Reading mutations in a minibinder against a Campylobacter RepL domain protein

Target sequence: MNESEKAVFEFIKAEIKKAETDEFVYIRSQKIIEAAEISRNTFHKVVKSLKRNGALIIDDYTLSFGYKLPKEKNNE

Starting binder, 82 residues: GVTYEEIKAKAEEMAKGMSEMQRERLQKLLAFLRHLENSPMSPEDRKRARIFHEHLDDELPDFDPEFLRMVKEFIRQQLAQQ

A model of the two together, with the target as the first chain:
Amino acid sequence: MNESEKAVFEFIKAEIKKAETDEFVYIRSQKIIEAAEISRNTFHKVVKSLKRNGALIIDDYTLSFGYKLPKEKNNE
Amino acid sequence: GVTYEEIKAKAEEMAKGMSEMQRERLQKLLAFLRHLENSPMSPEDRKRARIFHEHLDDELPDFDPEFLRMVKEFIRQQLAQQ
Repeated sequence: MNESEKAVFEFIKAEIKKAETDEFVYIRSQKIIEAAEISRNTFHKVVKSLKRNGALIIDDYTLSFGYKLPKEKNNE
Repeated sequence: GVTYEEIKAKAEEMAKGMSEMQRERLQKLLAFLRHLENSPMSPEDRKRARIFHEHLDDELPDFDPEFLRMVKEFIRQQLAQQ
């Protein structure tokens, strides 16, 4: 995972944990972009990569993305 | 009211000047709007549509403002159909 991917992932993970829910957490993309200090194009590339690699479960039916952490087999 | 075909026509005009990443986002948006026009909204679709309607300007700041106005009005119309 490159530097940008790690920054985005860690921010989203923290937001999910703050929400204290098993449902999708919808986070404004601009908030992530600002926190990770990346461009919008880089953000979209990173999100595609994180979904493809299974690092996050992403609701991308619209462009307002929702996020979950993948569950372990021994479930938390 | 605003129809999916009107939005699609405007989108096709806009796409000529777009990057590949912008076109991918545009196509994802159009697919969602077509789904809303052709299918009853599930509770999940209604939630997604409300969130997207509220945050659309923040998610698509690089898109033409008139196009965004058309999309917002279309979503509002679909949400009103219960």

The target is a plasmid replication protein RepL domain-containing protein from Campylobacter, possibly just one domain of it. The site combines loop residues, including Tyr26, Arg28 and Asp60 to Ser64, with helical residues such as Arg40, Asn41 and Lys48. The binder faces it mainly through helices 2 and 3. All structures and outcomes here come from a prediction model, and real binding may differ.

Mutations are always in the binder. Each mutant is built on and compared with the current lead, initially the starting binder.

What does p.Glu59Leu do in helix 3, where the glutamate hydrogen-bonds to target Ser29 and Arg40 and lies against Leu63 and Ser64?

Prediction: Binding is greatly reduced, and the model cannot place the binder reliably. Leucine's side chain cannot hydrogen-bond, so it probably forfeits an anchor at target Ser29.

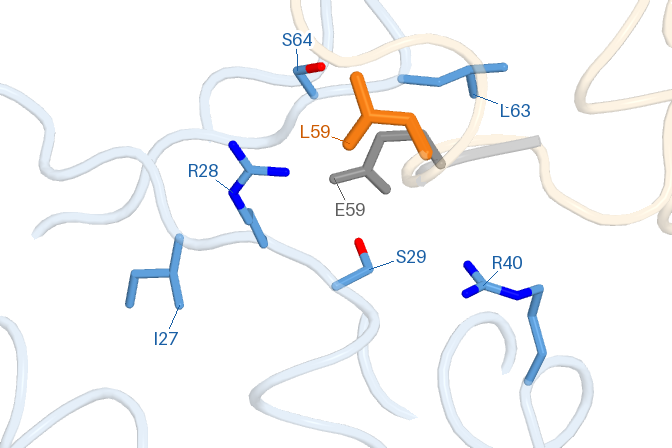
The p.Glu59Leu mutant overlaid on the earlier pose near target Ser29 and Arg40, with the old side chain gray, the new one orange and target residues blue. The close-ups each come from a single predicted structure, whose polar contacts are dashed; the discussion ignores those that don't recur across predictions.

How does p.Lys28Arg/p.Phe32Gln/p.Glu59Lys fare? Besides Glu59, it replaces helix 2 residues Lys28, salt-bridged to target Asp60, and Phe32, which touches target Thr62.

Prediction: It scores far below the current lead, with no dependable pose. A positive charge at position 59 plausibly clashes with target Arg28 and Arg40, though any of these mutations could contribute.

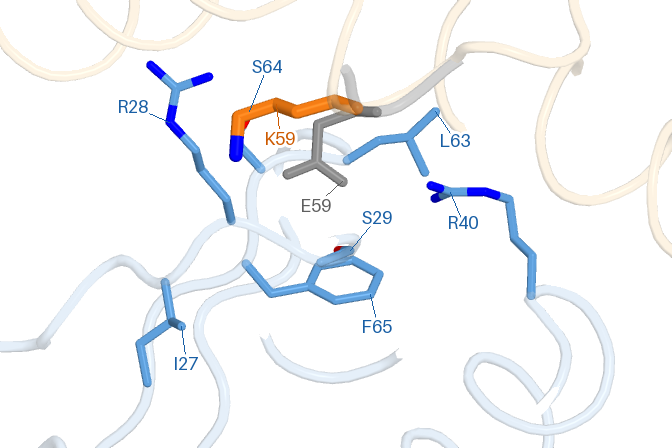
The p.Glu59Lys mutation overlaid on the earlier pose near target Arg28, Ser29 and Arg40.

What follows from p.Glu44Met, at a helix 3 position with no lasting target contact?

Prediction: Binding is improved, and this becomes the current lead. Methionine brushes target Tyr26 and Asp59, while binder Arg25 gains a hydrogen bond to target His44. Removing a negative charge near that aspartate may help.

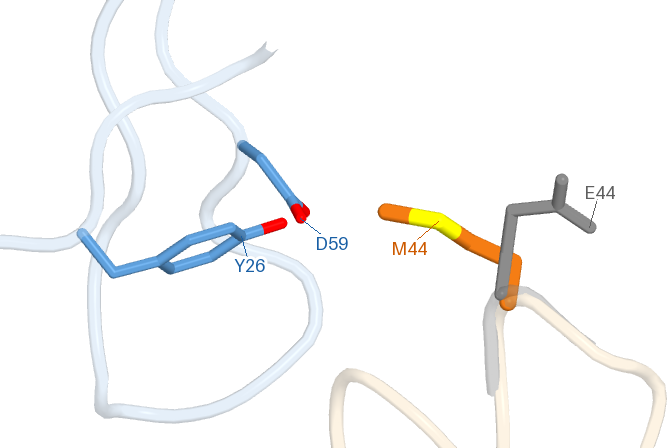
The p.Glu44Met mutation beside target Tyr26 and Asp59.

Does p.Glu20Asp matter, shortening a helix 2 side chain that stays off the target?

Prediction: Binding is essentially unchanged. Aspartate keeps the charge and also makes no contact.

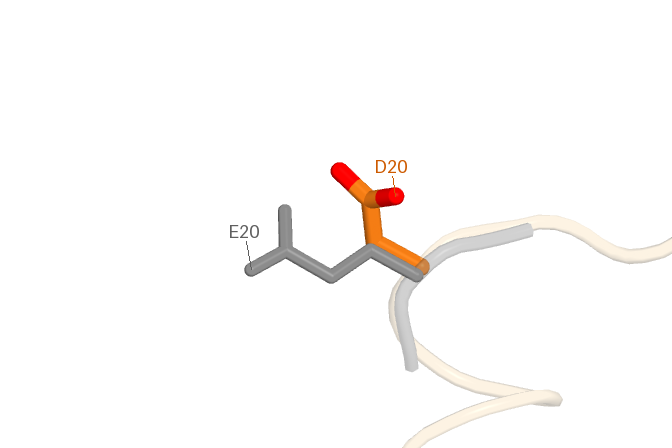
The p.Glu20Asp mutation, with no target residue close enough to show.

What about p.Ala31Pro/p.Glu54Asp/p.His55Arg? Ala31 in helix 2 makes no contact, while in helix 3 Glu54 grazes target Arg28 and His55 rests against it.

Prediction: The mutant is expected to reduce affinity. Arg55 hydrogen-bonds to the backbone of target Tyr26 but brings a like charge close to target Arg28, and Asp54 loses contact. Repulsion or a proline-distorted helix could be responsible.

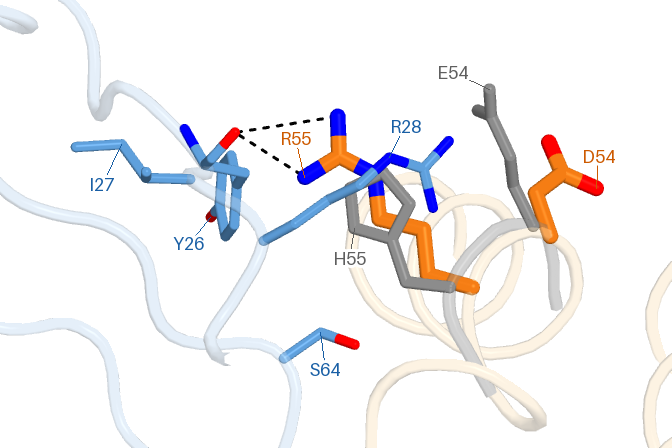
The p.His55Arg and p.Glu54Asp mutations near target Tyr26 and Arg28.

What happens with p.His55Asn alone, replacing the ring beside target Arg28?

Prediction: This mutant scores above the current lead and replaces it. Asparagine still touches target Arg28, and binder His35 reaches target Tyr61, but binder Lys28 loses its salt bridge. A small neutral side chain may fit better, although these mixed changes do not clearly explain the gain.

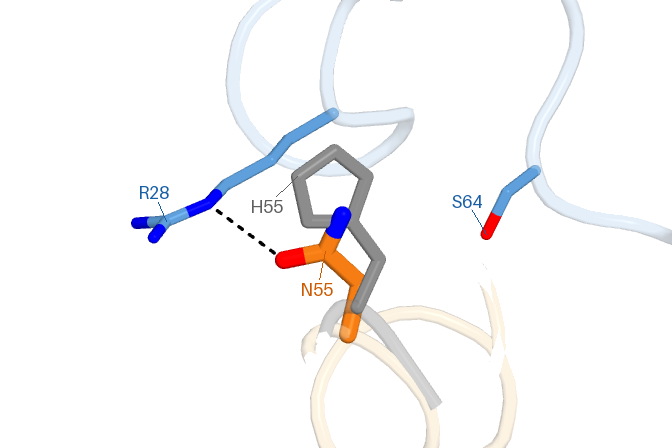
The p.His55Asn mutation near target Arg28 and Ser64.

How does p.Asn55Glu behave at this same position next to target Arg28?

Prediction: Binding is sharply reduced. Rather than pairing with the arginine, glutamate hydrogen-bonds to target Ser64, and helix 2 loses contacts with target Asn41, His44 and Leu63. Crowding negative charge near binder Asp58 and Glu59 may shift the interface.

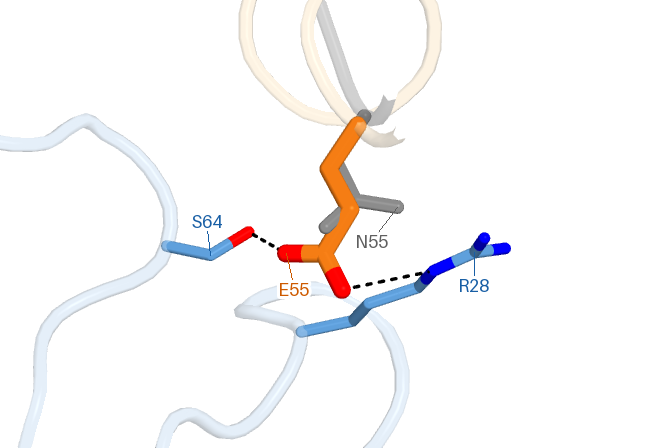
The p.Asn55Glu mutation near target Arg28 and Ser64.

What is the effect of p.Ser19Asp/p.Met21Gly/p.Phe52Leu? Loop residue Ser19 makes no contact, Met21 in helix 2 meets target Asn41 and Lys45, and Phe52 in helix 3 covers target Thr62, Leu63 and Ser64.

Prediction: The combination is expected to enhance affinity and becomes the current lead. Binder Asp19 and Arg25 both gain hydrogen bonds to target Asn41, while Gly21 and Leu52 touch the target only lightly. Less bulk may let the polar groups settle, but no single mutation can be credited.

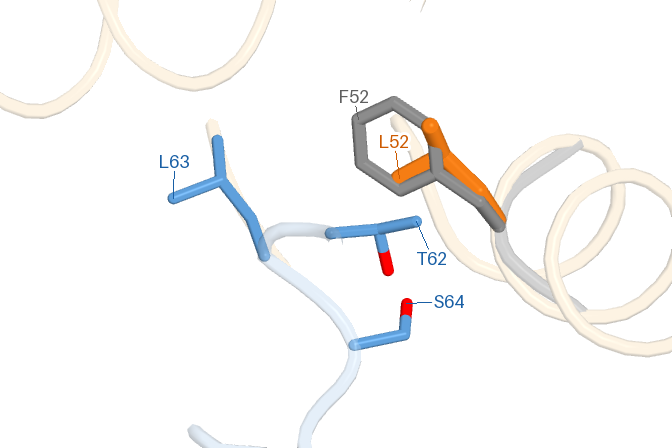
The p.Phe52Leu mutation facing target Thr62, Leu63 and Ser64.

Where does p.Glu24Gln/p.Arg25Lys/p.Asp58Ile lead? In helix 2, Glu24 pairs with target Lys48 and Arg25 hydrogen-bonds to target Asn41. In helix 3, Asp58 pairs with target Arg28.

Prediction: Binding is greatly reduced, and the binder's placement becomes uncertain. Removing the acidic partners of those basic residues is a likely cause, though the lysine may share the blame.

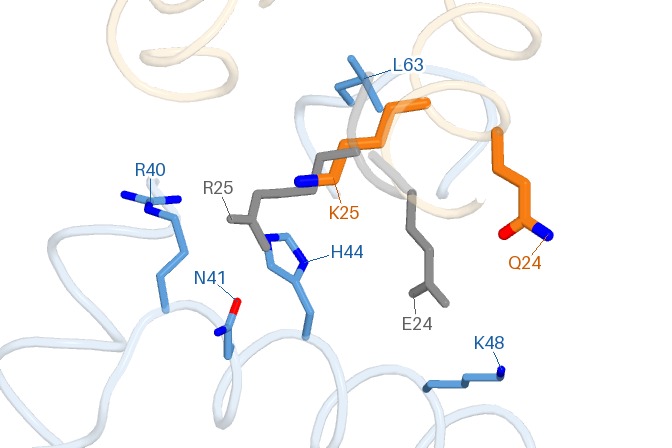
The p.Arg25Lys and p.Glu24Gln mutations near target Arg40, Asn41, His44 and Lys48.

What does p.Met44Phe do where methionine skims target Phe24, Tyr26 and Asp59?

Prediction: The mutant scores below the current lead. Phenylalanine holds none of those contacts, suggesting that a flexible chain suits this edge better than a rigid ring.

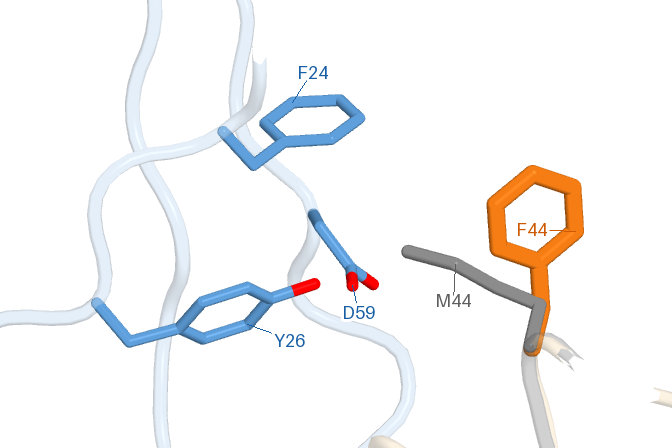
The p.Met44Phe mutation near target Phe24, Tyr26 and Asp59.

Does p.Glu6Gln register from helix 1, outside the interface?

Prediction: Binding stays about the same, probably because glutamine is equally out of reach.

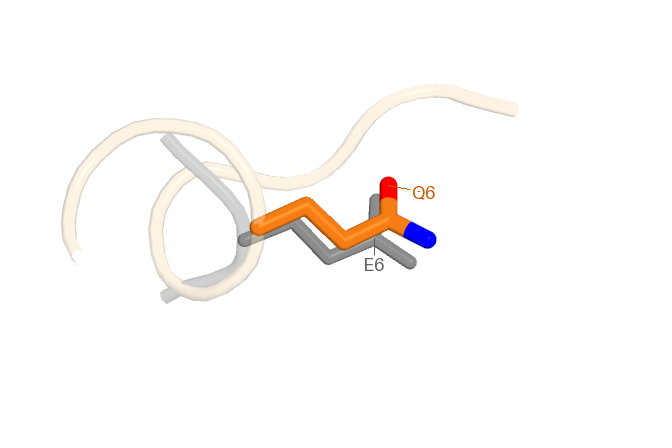
The p.Glu6Gln mutation, with no target residue in range.

And p.Glu37Ala, at a helix 2 position without a target partner?

Prediction: The mutant scores level with the current lead. Alanine suits a helix and makes no contact either.

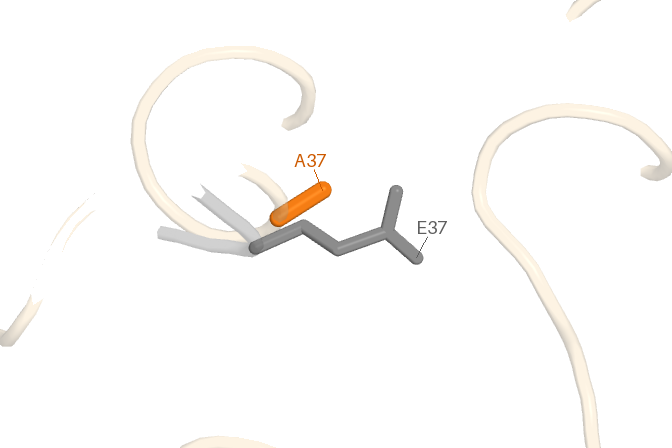
The p.Glu37Ala mutation, with no target residue nearby.

What comes of p.Gln22Ser, where the helix 2 glutamine grazes target Asn41?

Prediction: Binding is effectively unchanged. Serine keeps the faint contact, so length seems unimportant here.

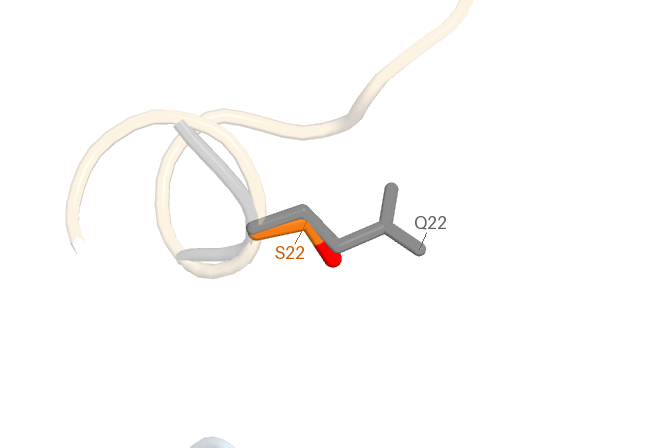
The p.Gln22Ser mutation, with no target residue near enough to draw.

How does p.Gln22Leu compare, replacing the same lightly touching glutamine?

Prediction: It is expected to reduce affinity. Leucine also grazes target Asn41, but binder Arg25 now sits near the like charge of target Arg40. This largely exposed position may prefer a polar side chain.

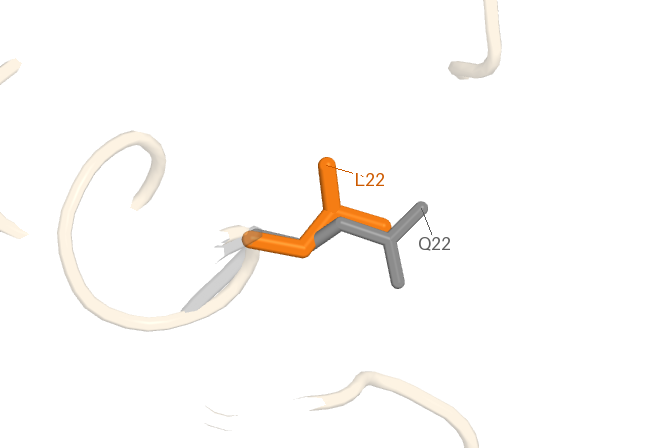
The p.Gln22Leu mutation, shown without target residues because none is close enough.

What does p.Pro40Glu/p.Leu60Phe/p.Pro61Ala do to the binder's loops? Pro40 makes no contact, Leu60 meets target Leu63, and Pro61 leans on target Arg40.

Prediction: The mutant falls far below the current lead. Phe60 still meets target Leu63, but Ala61 loses target Arg40, and binder Arg25 loses its hydrogen bond to target Asn41. Removing the prolines may loosen the loops, although the larger ring could also contribute.

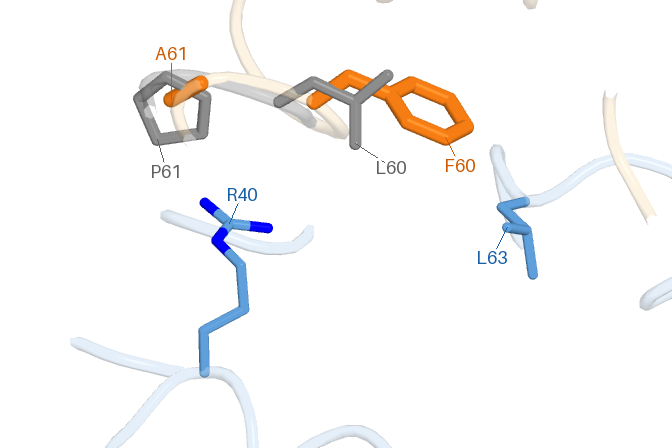
The p.Leu60Phe and p.Pro61Ala mutations near target Arg40 and Leu63.

What about p.Lys47Arg/p.Arg48His/p.Asn55Met in helix 3? Lys47 touches target Tyr26, Arg48 forms a salt bridge with target Asp59, and Asn55 meets target Arg28.

Prediction: Binding is about unchanged. Arg47 makes only light contacts, His48 hydrogen-bonds to target Asp59, and Met55 lies against target Tyr26 and Arg28. Binder Glu54 gains a salt bridge to that arginine, so gains and losses may cancel.

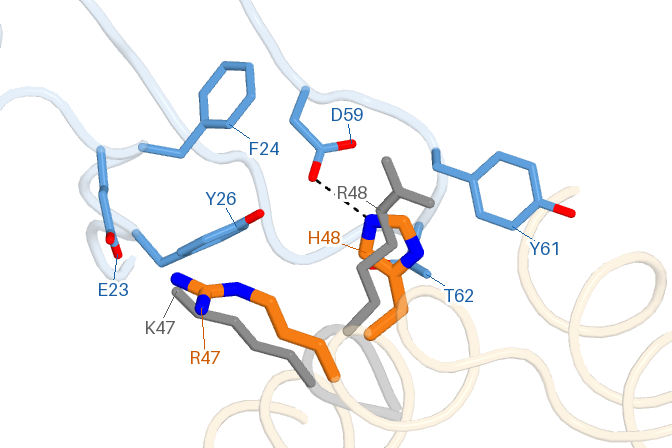
The p.Arg48His and p.Lys47Arg mutations near target Tyr26, Asp59 and Tyr61.

Does p.Glu5Ala have an effect, at a helix 1 position that does not engage the target?

Prediction: There is no appreciable change. Alanine likewise stays clear of the interface.

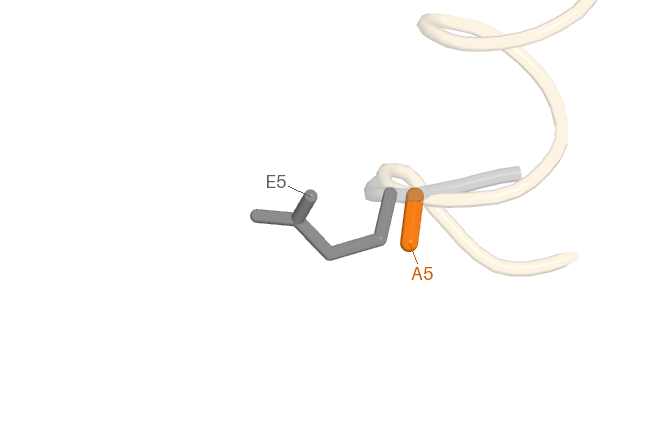
The p.Glu5Ala mutation, with no target residue within view.

The best design overall carries p.Ser19Asp/p.Met21Gly/p.Glu44Met/p.Phe52Leu/p.His55Asn. It scores far above the starting binder, and its interface is modelled with confidence.

Final binder: GVTYEEIKAKAEEMAKGMDEGQRERLQKLLAFLRHLENSPMSPMDRKRARILHENLDDELPDFDPEFLRMVKEFIRQQLAQQ

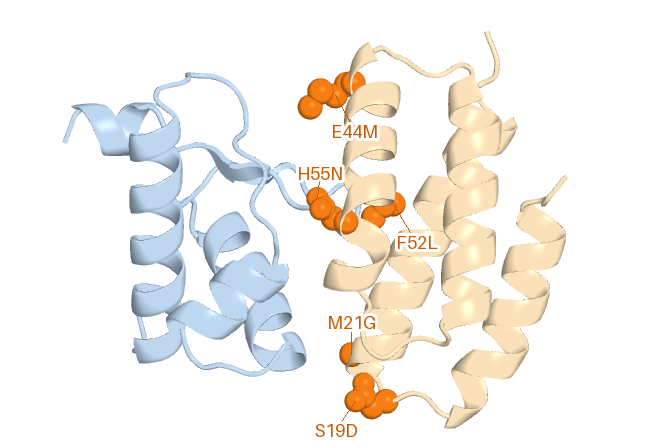
The final complex, with the target pale blue, the binder pale orange and side chains that differ from the start as orange spheres.

The predictions favor an acidic end to helix 3, with binder Glu59 hydrogen-bonding to target Ser29 and binder Asp58 pairing with target Arg28. Binder Glu24 complements target Lys48, while binder Asp19 and Arg25 hydrogen-bond to target Asn41. Binder Lys28 and Arg48 supply positive charge opposite target Asp60 and Asp59. Nonpolar contact comes from binder Phe32 at target Tyr61 and Thr62, Ile51 at target Tyr26, Leu60 at target Leu63, and Pro61 at target Arg40. Apart from Glu59, these positions were changed only in combination or not at all, so their individual importance is less certain.

Around this core, the predictions favor a flexible uncharged side chain at binder position 44, a neutral one such as asparagine at 55, and a polar one at 22. Small residues at 21 and less bulk at 52 belong to a favorable combination. The predictions argue against replacing Glu59, charging position 55, placing phenylalanine at 44 or leucine at 22, and altering the loop prolines together with Leu60. The mutations tried at positions 5, 6, 20 and 37 make little predicted difference.